Refining a helical minibinder against a DUF2857 protein

A tryptophan sits in a loop of the target, a DUF2857 domain-containing protein from Pasteurellaceae, just after a phenylalanine and an alanine. The site around it also takes in a helix where leucines mingle with charged side chains, and another loop bearing a tyrosine and a pair of threonines. The binder is a 63-residue miniprotein with three helices.

Target sequence: MINATLNQAIISELLNHIRKGEIGYCLQLGFDETELADIAALSTREIQDICESATSFASIHVNHNALWKLIELARANTLERNMIDRALHLGASSEMLHKRFAWSSAEVSARRKLLGIHESMGRKKNASEDEEIKVWELWKTHSASLEYDVETTKEGLELLMFIAEESQVSLTEVARLVSQWNKEAH

Starting binder sequence: RRKLSRAELRRLYRYAQRKLEEALESGDPEVEEILDLAVALKKEMIANENDEEVVAKVEEVMR

Co-folded model of the target and the binder:
């Protein structure tokens, strides 16, 4: 019966708040201090008997607006983290992530460590002539319908990452080439 | 009108997250207002357009 699980959760929350001295939460639920003292004095066996009762002593109201806003935030955070992880695997610099996501150098370093990513021991390679041509062709093809700033938006970063993956050129080198070509168009 | 940097917006978003956790723990009736602020800050971090509505919400909460 779902009521036993709910009864246990409610009693556990009340006891936890009482132990921490956080009785404001309990008062908002309608308890007074005398009732909280009596609840705090319950034995483990008494609590178990109450929780196993078939009687529900609470009703549930789901705040749908709050729930869907929490879901929206969770989805946005997951998308952001996935994008950062992908960029790091492709060789993104701390500067690129700071400019786009406001991540600090410390946060980037910690994330690289968690992901097991090492910066290259050798100097970063510029694209070969053949690689540059491939990056240019991919950029030309996909930037023709560009509706976003490639340097400041997540859509721009996704395009750069796609190009890096398809050309097998590091993300920093792709970004450098695209930045150079954007400057030359002015 | 003061524009907020992406770093400032992120710090405010983290502040809003802590306030949300406190409000959920205490059953604070202001949960929806805090959520609205967090959603607005997250959207502004992405767009970085410094929408007047977001700035006004930040100033109201920070009082």
């Amino acid at each position: 019966m779902i009521n036993a699980t709910l009864n246990q959760a409610i009693i556990s929350e009340l006891l936890n708040h009482i132990r921490k001295g956080e009785i404001g939460y309990c008062l908002q639920l309608g308890f007074d201090e005398t009732e909280l003292a009596d609840i705090a004095a319950l034995s483990t066996r008494e609590i178990q008997d109450i929780c196993e009762s078939a009687t529900s002593f609470a009703s549930i109201h789901v705040n749908h607006n709050a729930l869907w806003k929490l879901i929206e935030l969770a989805r946005a955070n997951t998308l952001e983290r996935n994008m950062i992880d992908r960029a790091l695997h492709l060789g993104a610099s701390s500067e690129m992530l700071h400019k786009r996501f406001a991540w600090s150098s410390a946060e980037v370093s910690a994330r690289r460590k968690l992901l097991g990513i090492h910066e290259s021991m050798g100097r970063k390679k510029n694209a070969s002539e053949d690689e540059e041509i491939k990056v240019w062709e991919l950029w030309k093809t996909h930037s023709a319908s560009l509706e976003y700033d490639v340097e400041t938006t997540k859509e721009g970063l996704e395009l750069l990452m796609f190009i890096a993956e398809e050309s097998q050129v590091s993300l920093t080198e792709v970004a450098r080439l695209v930045s150079q070509w954007n400057k030359e168009a002015h | 009108r003061r524009k907020l940097s992406r770093a400032e917006l992120r710090r405010l978003y983290r502040y809003a997250q802590r306030k949300l956790e406190e409000a959920l723990e205490s059953g604070d009736p202001e949960v929806e207002e805090i959520l609205d602020l967090a959603v607005a800050l997250k959207k502004e971090m992405i767009a970085n357009e410094n929408d007047e509505e977001v700035v006004a919400k930040v100033e109201e909460v920070m009082r």

Every structure and outcome here is a computed view of the interface, not a laboratory measurement. Each trial applies one or two replacements to the current lead, meaning the best design so far. The starting design, which is the first lead, has no reliable placement on the target.

Following Y13H+E32F, binding to the target is predicted to be reduced. A tyrosine in the binder's first helix becomes a smaller histidine, and an acidic glutamate in its second helix becomes a hydrophobic phenylalanine. Neither design docks convincingly, so contacts cannot explain the decline. The starting design remains the lead.

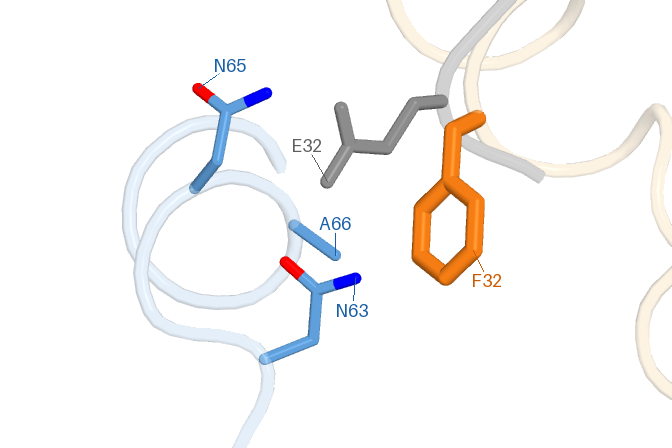
Close-up of E32F, with the old side chain in gray, the new one in orange, and target residues Asn63, Asn65 and Ala66 in blue. Here and below, any dashes link polar atoms that lie close in one sampled model; the description keeps to bonds found in a majority of the models.

For binding to the target, D28N+L35W is modelled as harmful. Binder Asp28, in a loop, loses its negative charge, while Leu35 in the second helix gives way to a much bulkier tryptophan. The placement is uncertain both before and after, leaving the cause open, and neither replacement is kept.

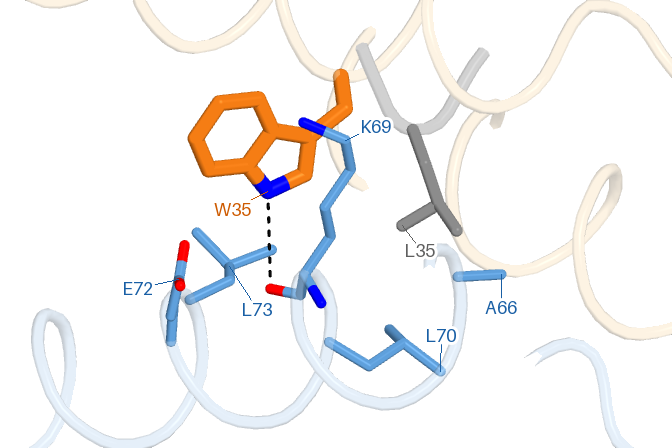
Close-up of L35W with target residues Ala66, Lys69, Leu70, Glu72 and Leu73.

R6W+R14N, set against the current lead, comes out weaker in the prediction. Both replacements remove a positive charge from the binder's first helix, one in favor of a large aromatic ring and the other a short amide. There is still no trustworthy pose from which to read contacts, and the pair is discarded.

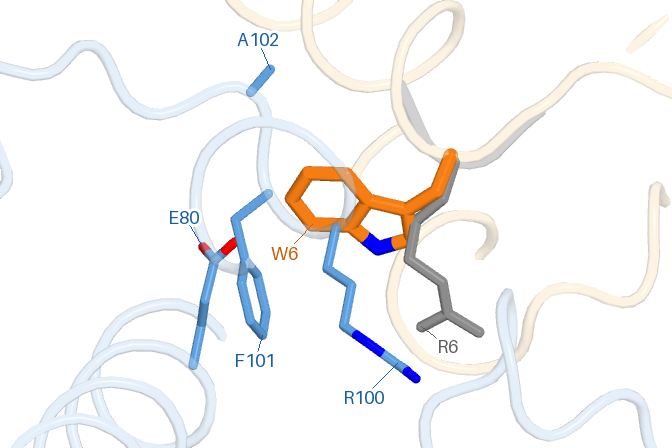
Close-up of R6W, with the old binder laid onto the new pose, beside target residues Glu80, Arg100, Phe101 and Ala102.

My read on A7L+N48H is a probable gain in predicted affinity. The binder now takes up a definite position. Its new Leu7, in the first helix, rests against target Ala102, and a leucine reaches further than an alanine to cover such a small nonpolar patch. Binder His48, in a loop, makes no lasting contact at this stage. It is tempting to credit the leucine, but the replacements arrive together and their effects cannot be separated. Both enter the new lead.

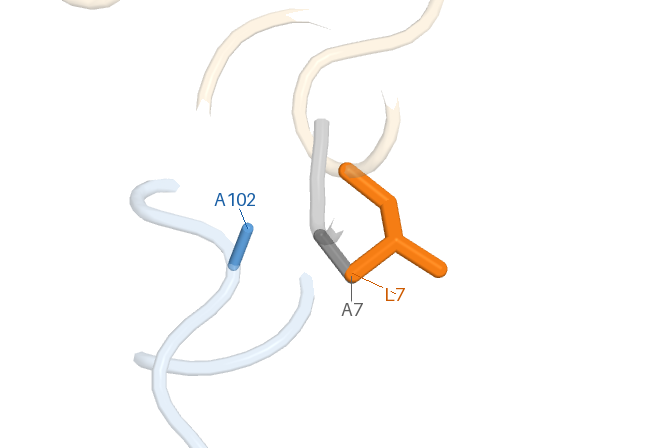
Close-up of A7L with target residue Ala102.

Carrying R6I+Y13R, the binder is expected to bind worse than the current lead. In the lead's first helix, Arg6 lies against target Arg100 and hydrogen bonds to the backbone of target Arg100 and Thr152. Binder Tyr13 leans on target Leu73 and hydrogen bonds to target Asn77. An isoleucine side chain cannot form hydrogen bonds, and arginine is a poor substitute for an aromatic ring beside a leucine. Either change might explain why the variant loses its defined pose. The lead stands.

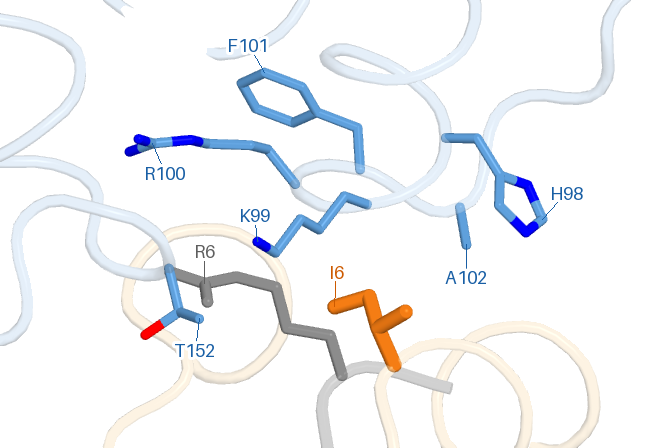
Close-up of R6I with target residues His98 through Ala102 and Thr152.

Following R14M+V39R, predicted binding is greatly reduced. Binder Arg14, in the first helix, forms a salt bridge with target Glu107, which neutral methionine cannot preserve. Binder Val39, in the second helix, nestles against target Glu72 and Leu73, where a long, charged arginine may be hard to accommodate despite the nearby acid. The variant no longer docks reliably and is dropped, with the blame unresolved between the two.

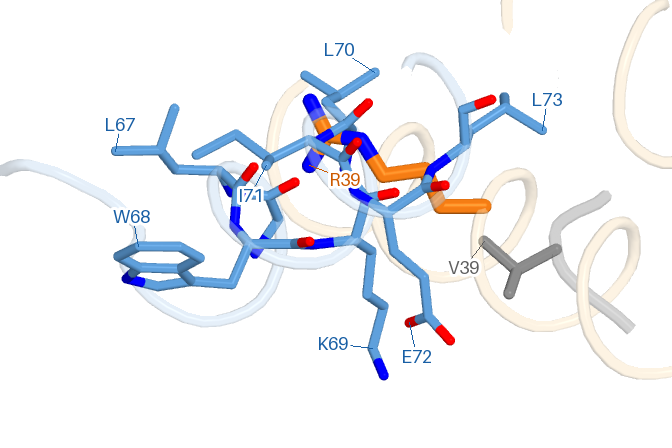
Close-up of V39R, with the variant laid onto the earlier design's pose, beside target residues Ala66 through Leu73.

For binding to the target, R10Q+K43R is computed to be beneficial. Binder Arg10, in the first helix, touches target Ala102 and Trp103, hydrogen bonds to the backbone of that alanine and forms a salt bridge with target Glu107. The shorter, neutral Gln10 instead lies against target Phe101 and hydrogen bonds to its backbone and to target Glu80. In the binder's second helix, Arg43 keeps the salt bridge that Lys43 makes with target Glu72, though not the close packing.

The whole binder also shifts. Its Arg11 gains a hydrogen bond to target His98, its Arg14 to the backbone of target Ala102, and its Gln17 to target Asn77, while its Arg6 lets go of target Arg100 and Thr152. The benefit may therefore come from a better seating of the first helix as a whole. Both replacements are carried forward.

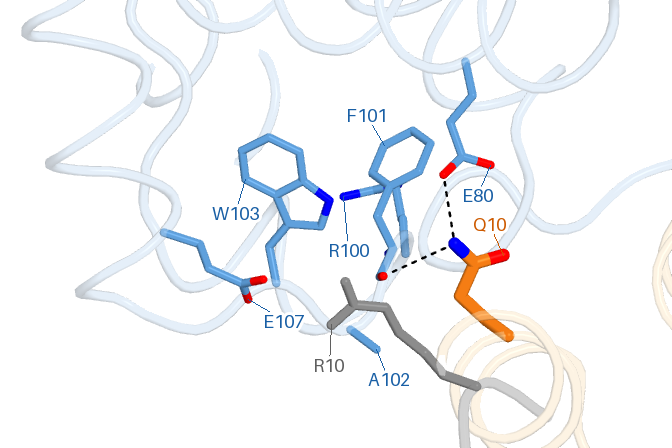
Close-up of R10Q with target residues Glu80, Arg100, Phe101, Ala102, Trp103 and Glu107.

Y13Q+A38I, compared with the current lead, is predicted to be far weaker. Binder Tyr13 still rests on target Leu73 and hydrogen bonds to target Asn77. Glutamine could offer a hydrogen bond but lacks the broad face of the ring. Binder Ala38, in the second helix, only grazes the same leucine, and a branched isoleucine might crowd that spot. The variant has no dependable pose in which to check either idea, and it is set aside.

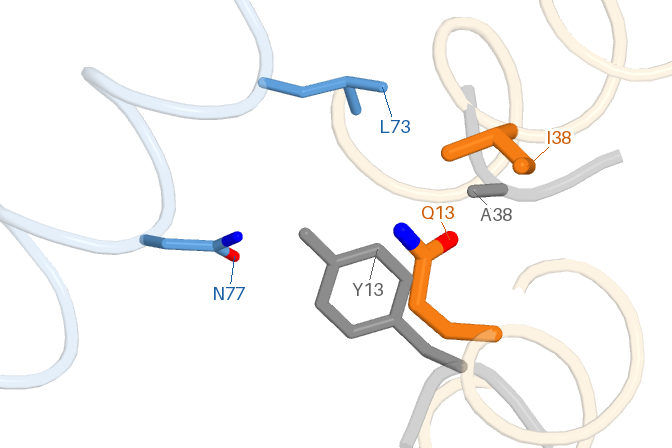
Close-up of Y13Q+A38I with target residues Leu73 and Asn77.

I read I46E as a probable gain in modelled affinity. Neither isoleucine nor glutamate at this position in the binder's second helix touches the target consistently, so the contacts do not explain the result. Glutamate generally suits an exposed helix surface better than isoleucine does, although that is only a possible reason here. Glu46 joins the lead.

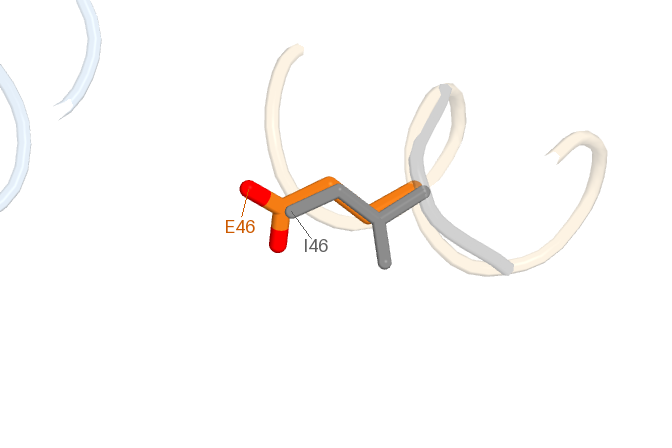
Close-up of I46E, with no target residue near enough to be drawn.

Carrying V39I, the binder is expected to bind much like the current lead. Binder Val39 now sits against target Lys69 and Leu73, and the slightly larger isoleucine also reaches target Glu72. Binder Lys42 gains packing and a salt bridge with that glutamate and escapes the like charge of target Lys154, but binder Tyr13 loses its hydrogen bond to target Asn77. The gains and the loss plausibly cancel, and valine stays.

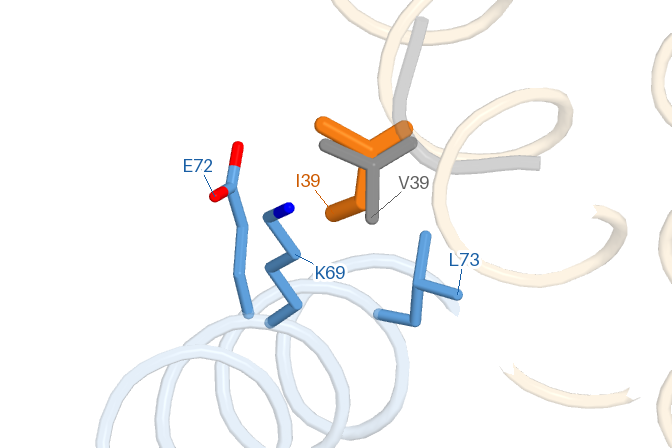
Close-up of V39I with target residues Lys69, Glu72 and Leu73.

Following R6H, predicted binding to the target is enhanced. In the current lead, binder Arg6 lies against target Thr153 and forms a salt bridge with target Glu155. His6 trades these for a hydrogen bond to the backbone of target Thr152. New packing appears between binder Leu7 and target His98, binder Asp36 and target Lys69, and binder Lys42 and target Leu73. Meanwhile binder Gln10 loses hydrogen bonds to target Glu80 and Lys154, and binder Lys42 leaves target Ala76.

This single replacement earns the credit, perhaps because a compact polar ring lets the helices settle more snugly. Giving up a salt bridge need not be costly when the surrounding fit changes too. His6 is kept.

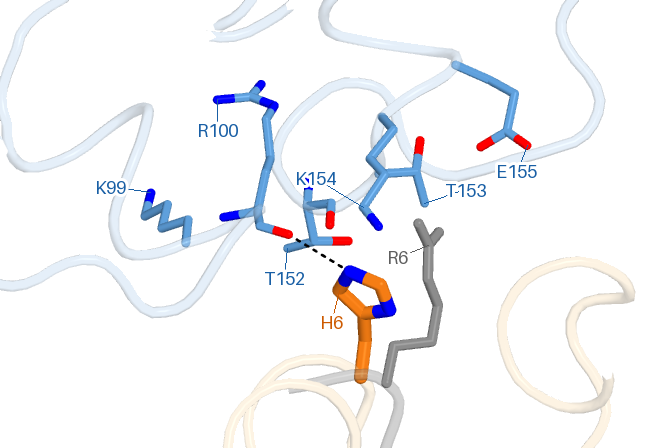
Close-up of R6H with target residues Lys99, Arg100 and Thr152 through Glu155.

For binding to the target, L24M+E53D is predicted to be inconsequential. Binder Leu24, in the first helix, just brushes target Leu70, and methionine does the same. Binder position 53, in the third helix, has no persistent target contact with either acid. Conservative changes at or beyond the rim of the interface appear to matter little, and neither is adopted.

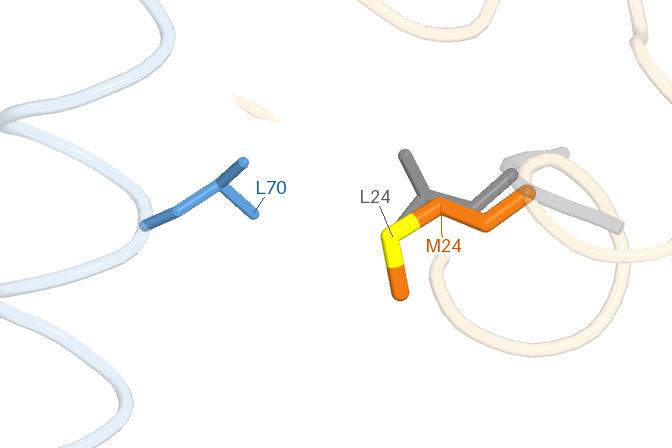
Close-up of L24M with target residue Leu70.

E25A versus the current lead is equivalent in computed binding. The replacement strips a negative charge from the binder's first helix, but neither the glutamate nor the alanine engages the target steadily. There is presumably little to lose or gain, and the lead retains Glu25.

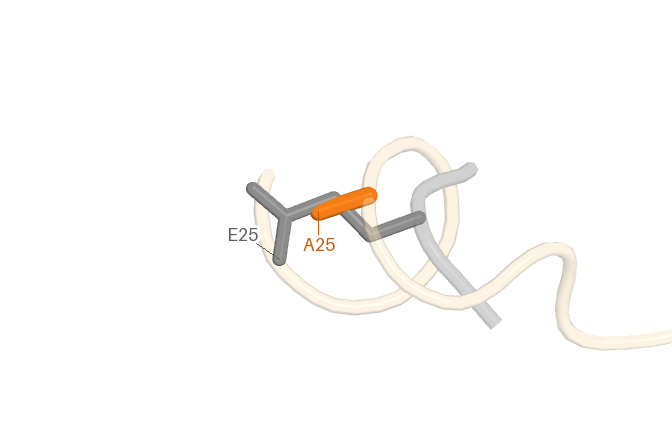
Close-up of E25A, with no target residue close enough to appear.

My read on H48N is that it probably brings a large loss in predicted affinity. By now the binder's loop residue His48 lies against target Tyr148, Thr153 and Glu155, and hydrogen bonds to that glutamate. Restoring the original asparagine leaves no stable contact there. Asparagine can form hydrogen bonds too, so the size and flat surface of the histidine ring are the likely difference. A residue that looks idle when introduced can matter greatly in a later design, as this single reversal shows. His48 stays.

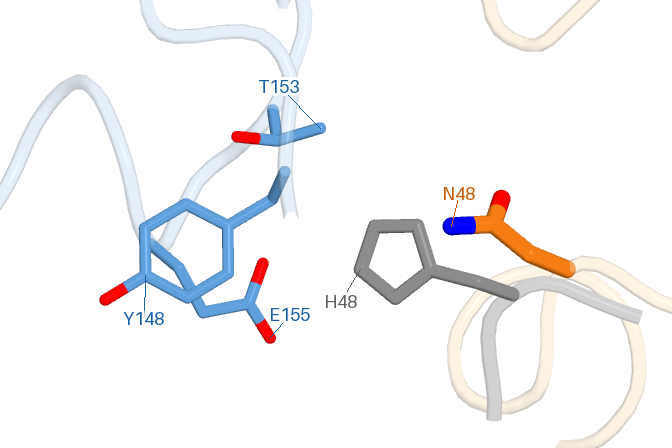
Close-up of H48N with target residues Tyr148, Thr153 and Glu155.

Carrying L7F+V39A, the binder is predicted to bind far worse than the current lead. Binder Phe7 keeps the leucine's contacts with target His98 and Ala102 and adds target Lys99, while binder Ala39, like the valine, meets target Lys69 and Leu73. However, the hydrogen bonds from binder Arg11 to target His98 and from binder Arg14 to the backbone of target Ala102 disappear. The larger ring may displace the first helix, the smaller alanine may fill its space poorly, or both. The pair is rejected.

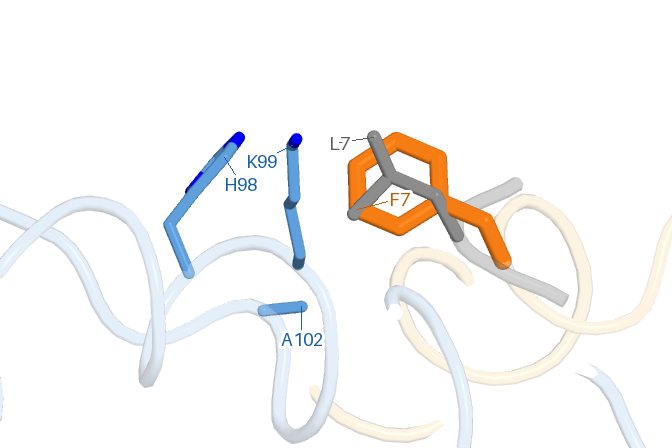
Close-up of L7F with target residues His98, Lys99 and Ala102.

Following E52Q+V55I, modelled binding is essentially unaltered. Both positions lie in the binder's third helix and make no sustained contact with the target before or after. Binder Gln10 regains a hydrogen bond to target Lys154, apparently without much effect, and the lead is unchanged.

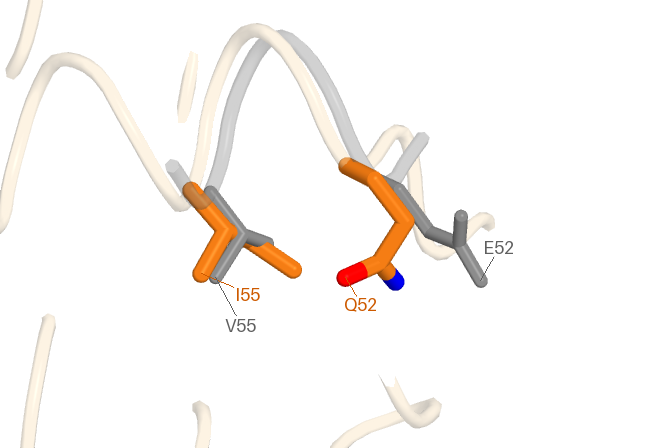
Close-up of E52Q+V55I, with no target residue near enough to be shown.

The best design overall carries R6H+A7L+R10Q+K43R+I46E+N48H. It is predicted to bind far better than the starting design, and its interface is modelled with confidence.

Final binder sequence: RRKLSHLELQRLYRYAQRKLEEALESGDPEVEEILDLAVALKREMEAHENDEEVVAKVEEVMR

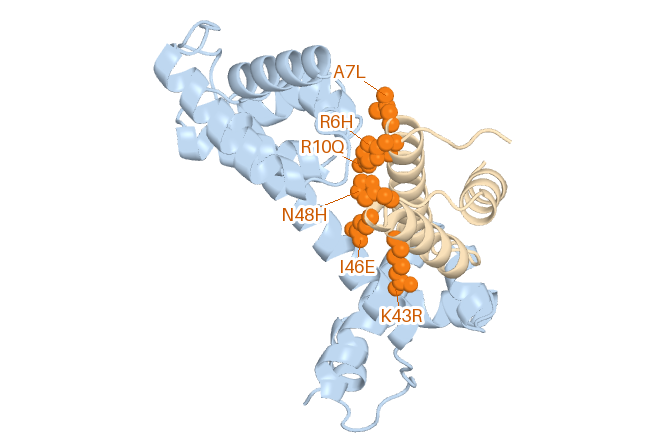
The whole final complex, with the target in pale blue, the binder in pale orange and the side chains that differ from the start as orange spheres.

The predictions favor a binder that meets this target with two helices and a loop. On the first helix, they favor a compact hydrogen-bonding histidine at position 6 for the backbone of target Thr152, and a medium-sized hydrophobic leucine at 7 against target His98 and Ala102. The best design has a neutral glutamine at 10 by target Phe101 and an aromatic tyrosine at 13 on target Leu73. Long polar side chains complete this face, with binder Arg11 reaching target His98, binder Arg14 reaching target Ala102 and Glu107, and binder Gln17 reaching target Asn77.

On the second helix, the favored pattern is a hydrophobic center with charged edges. Binder Leu35 covers target Ala66, Lys69 and Leu70, and either valine or isoleucine at 39 fits against target Lys69 and Leu73. Around them, binder Glu32 hydrogen bonds to target Asn63, and binder Asp36, Lys42 and Arg43 form salt bridges with target Lys69, Glu80 and Glu72 respectively, although that binder lysine remains near the like charge of target Lys154. Glutamate is preferred to isoleucine at 46 for reasons the contacts do not show. In the loop, histidine at 48 against target Tyr148, Thr153 and Glu155 has the strongest direct support of any binder residue.

The predictions argue against returning that histidine to asparagine. More tentatively, since these replacements are tested only in pairs, they argue against removing binder Tyr13 or Arg14, putting a bulky hydrophobic residue at 6, enlarging 7 to phenylalanine, or making 39 tiny or long and charged. The changes tried at binder positions 24 and 25 and on the third helix offer no predicted advantage.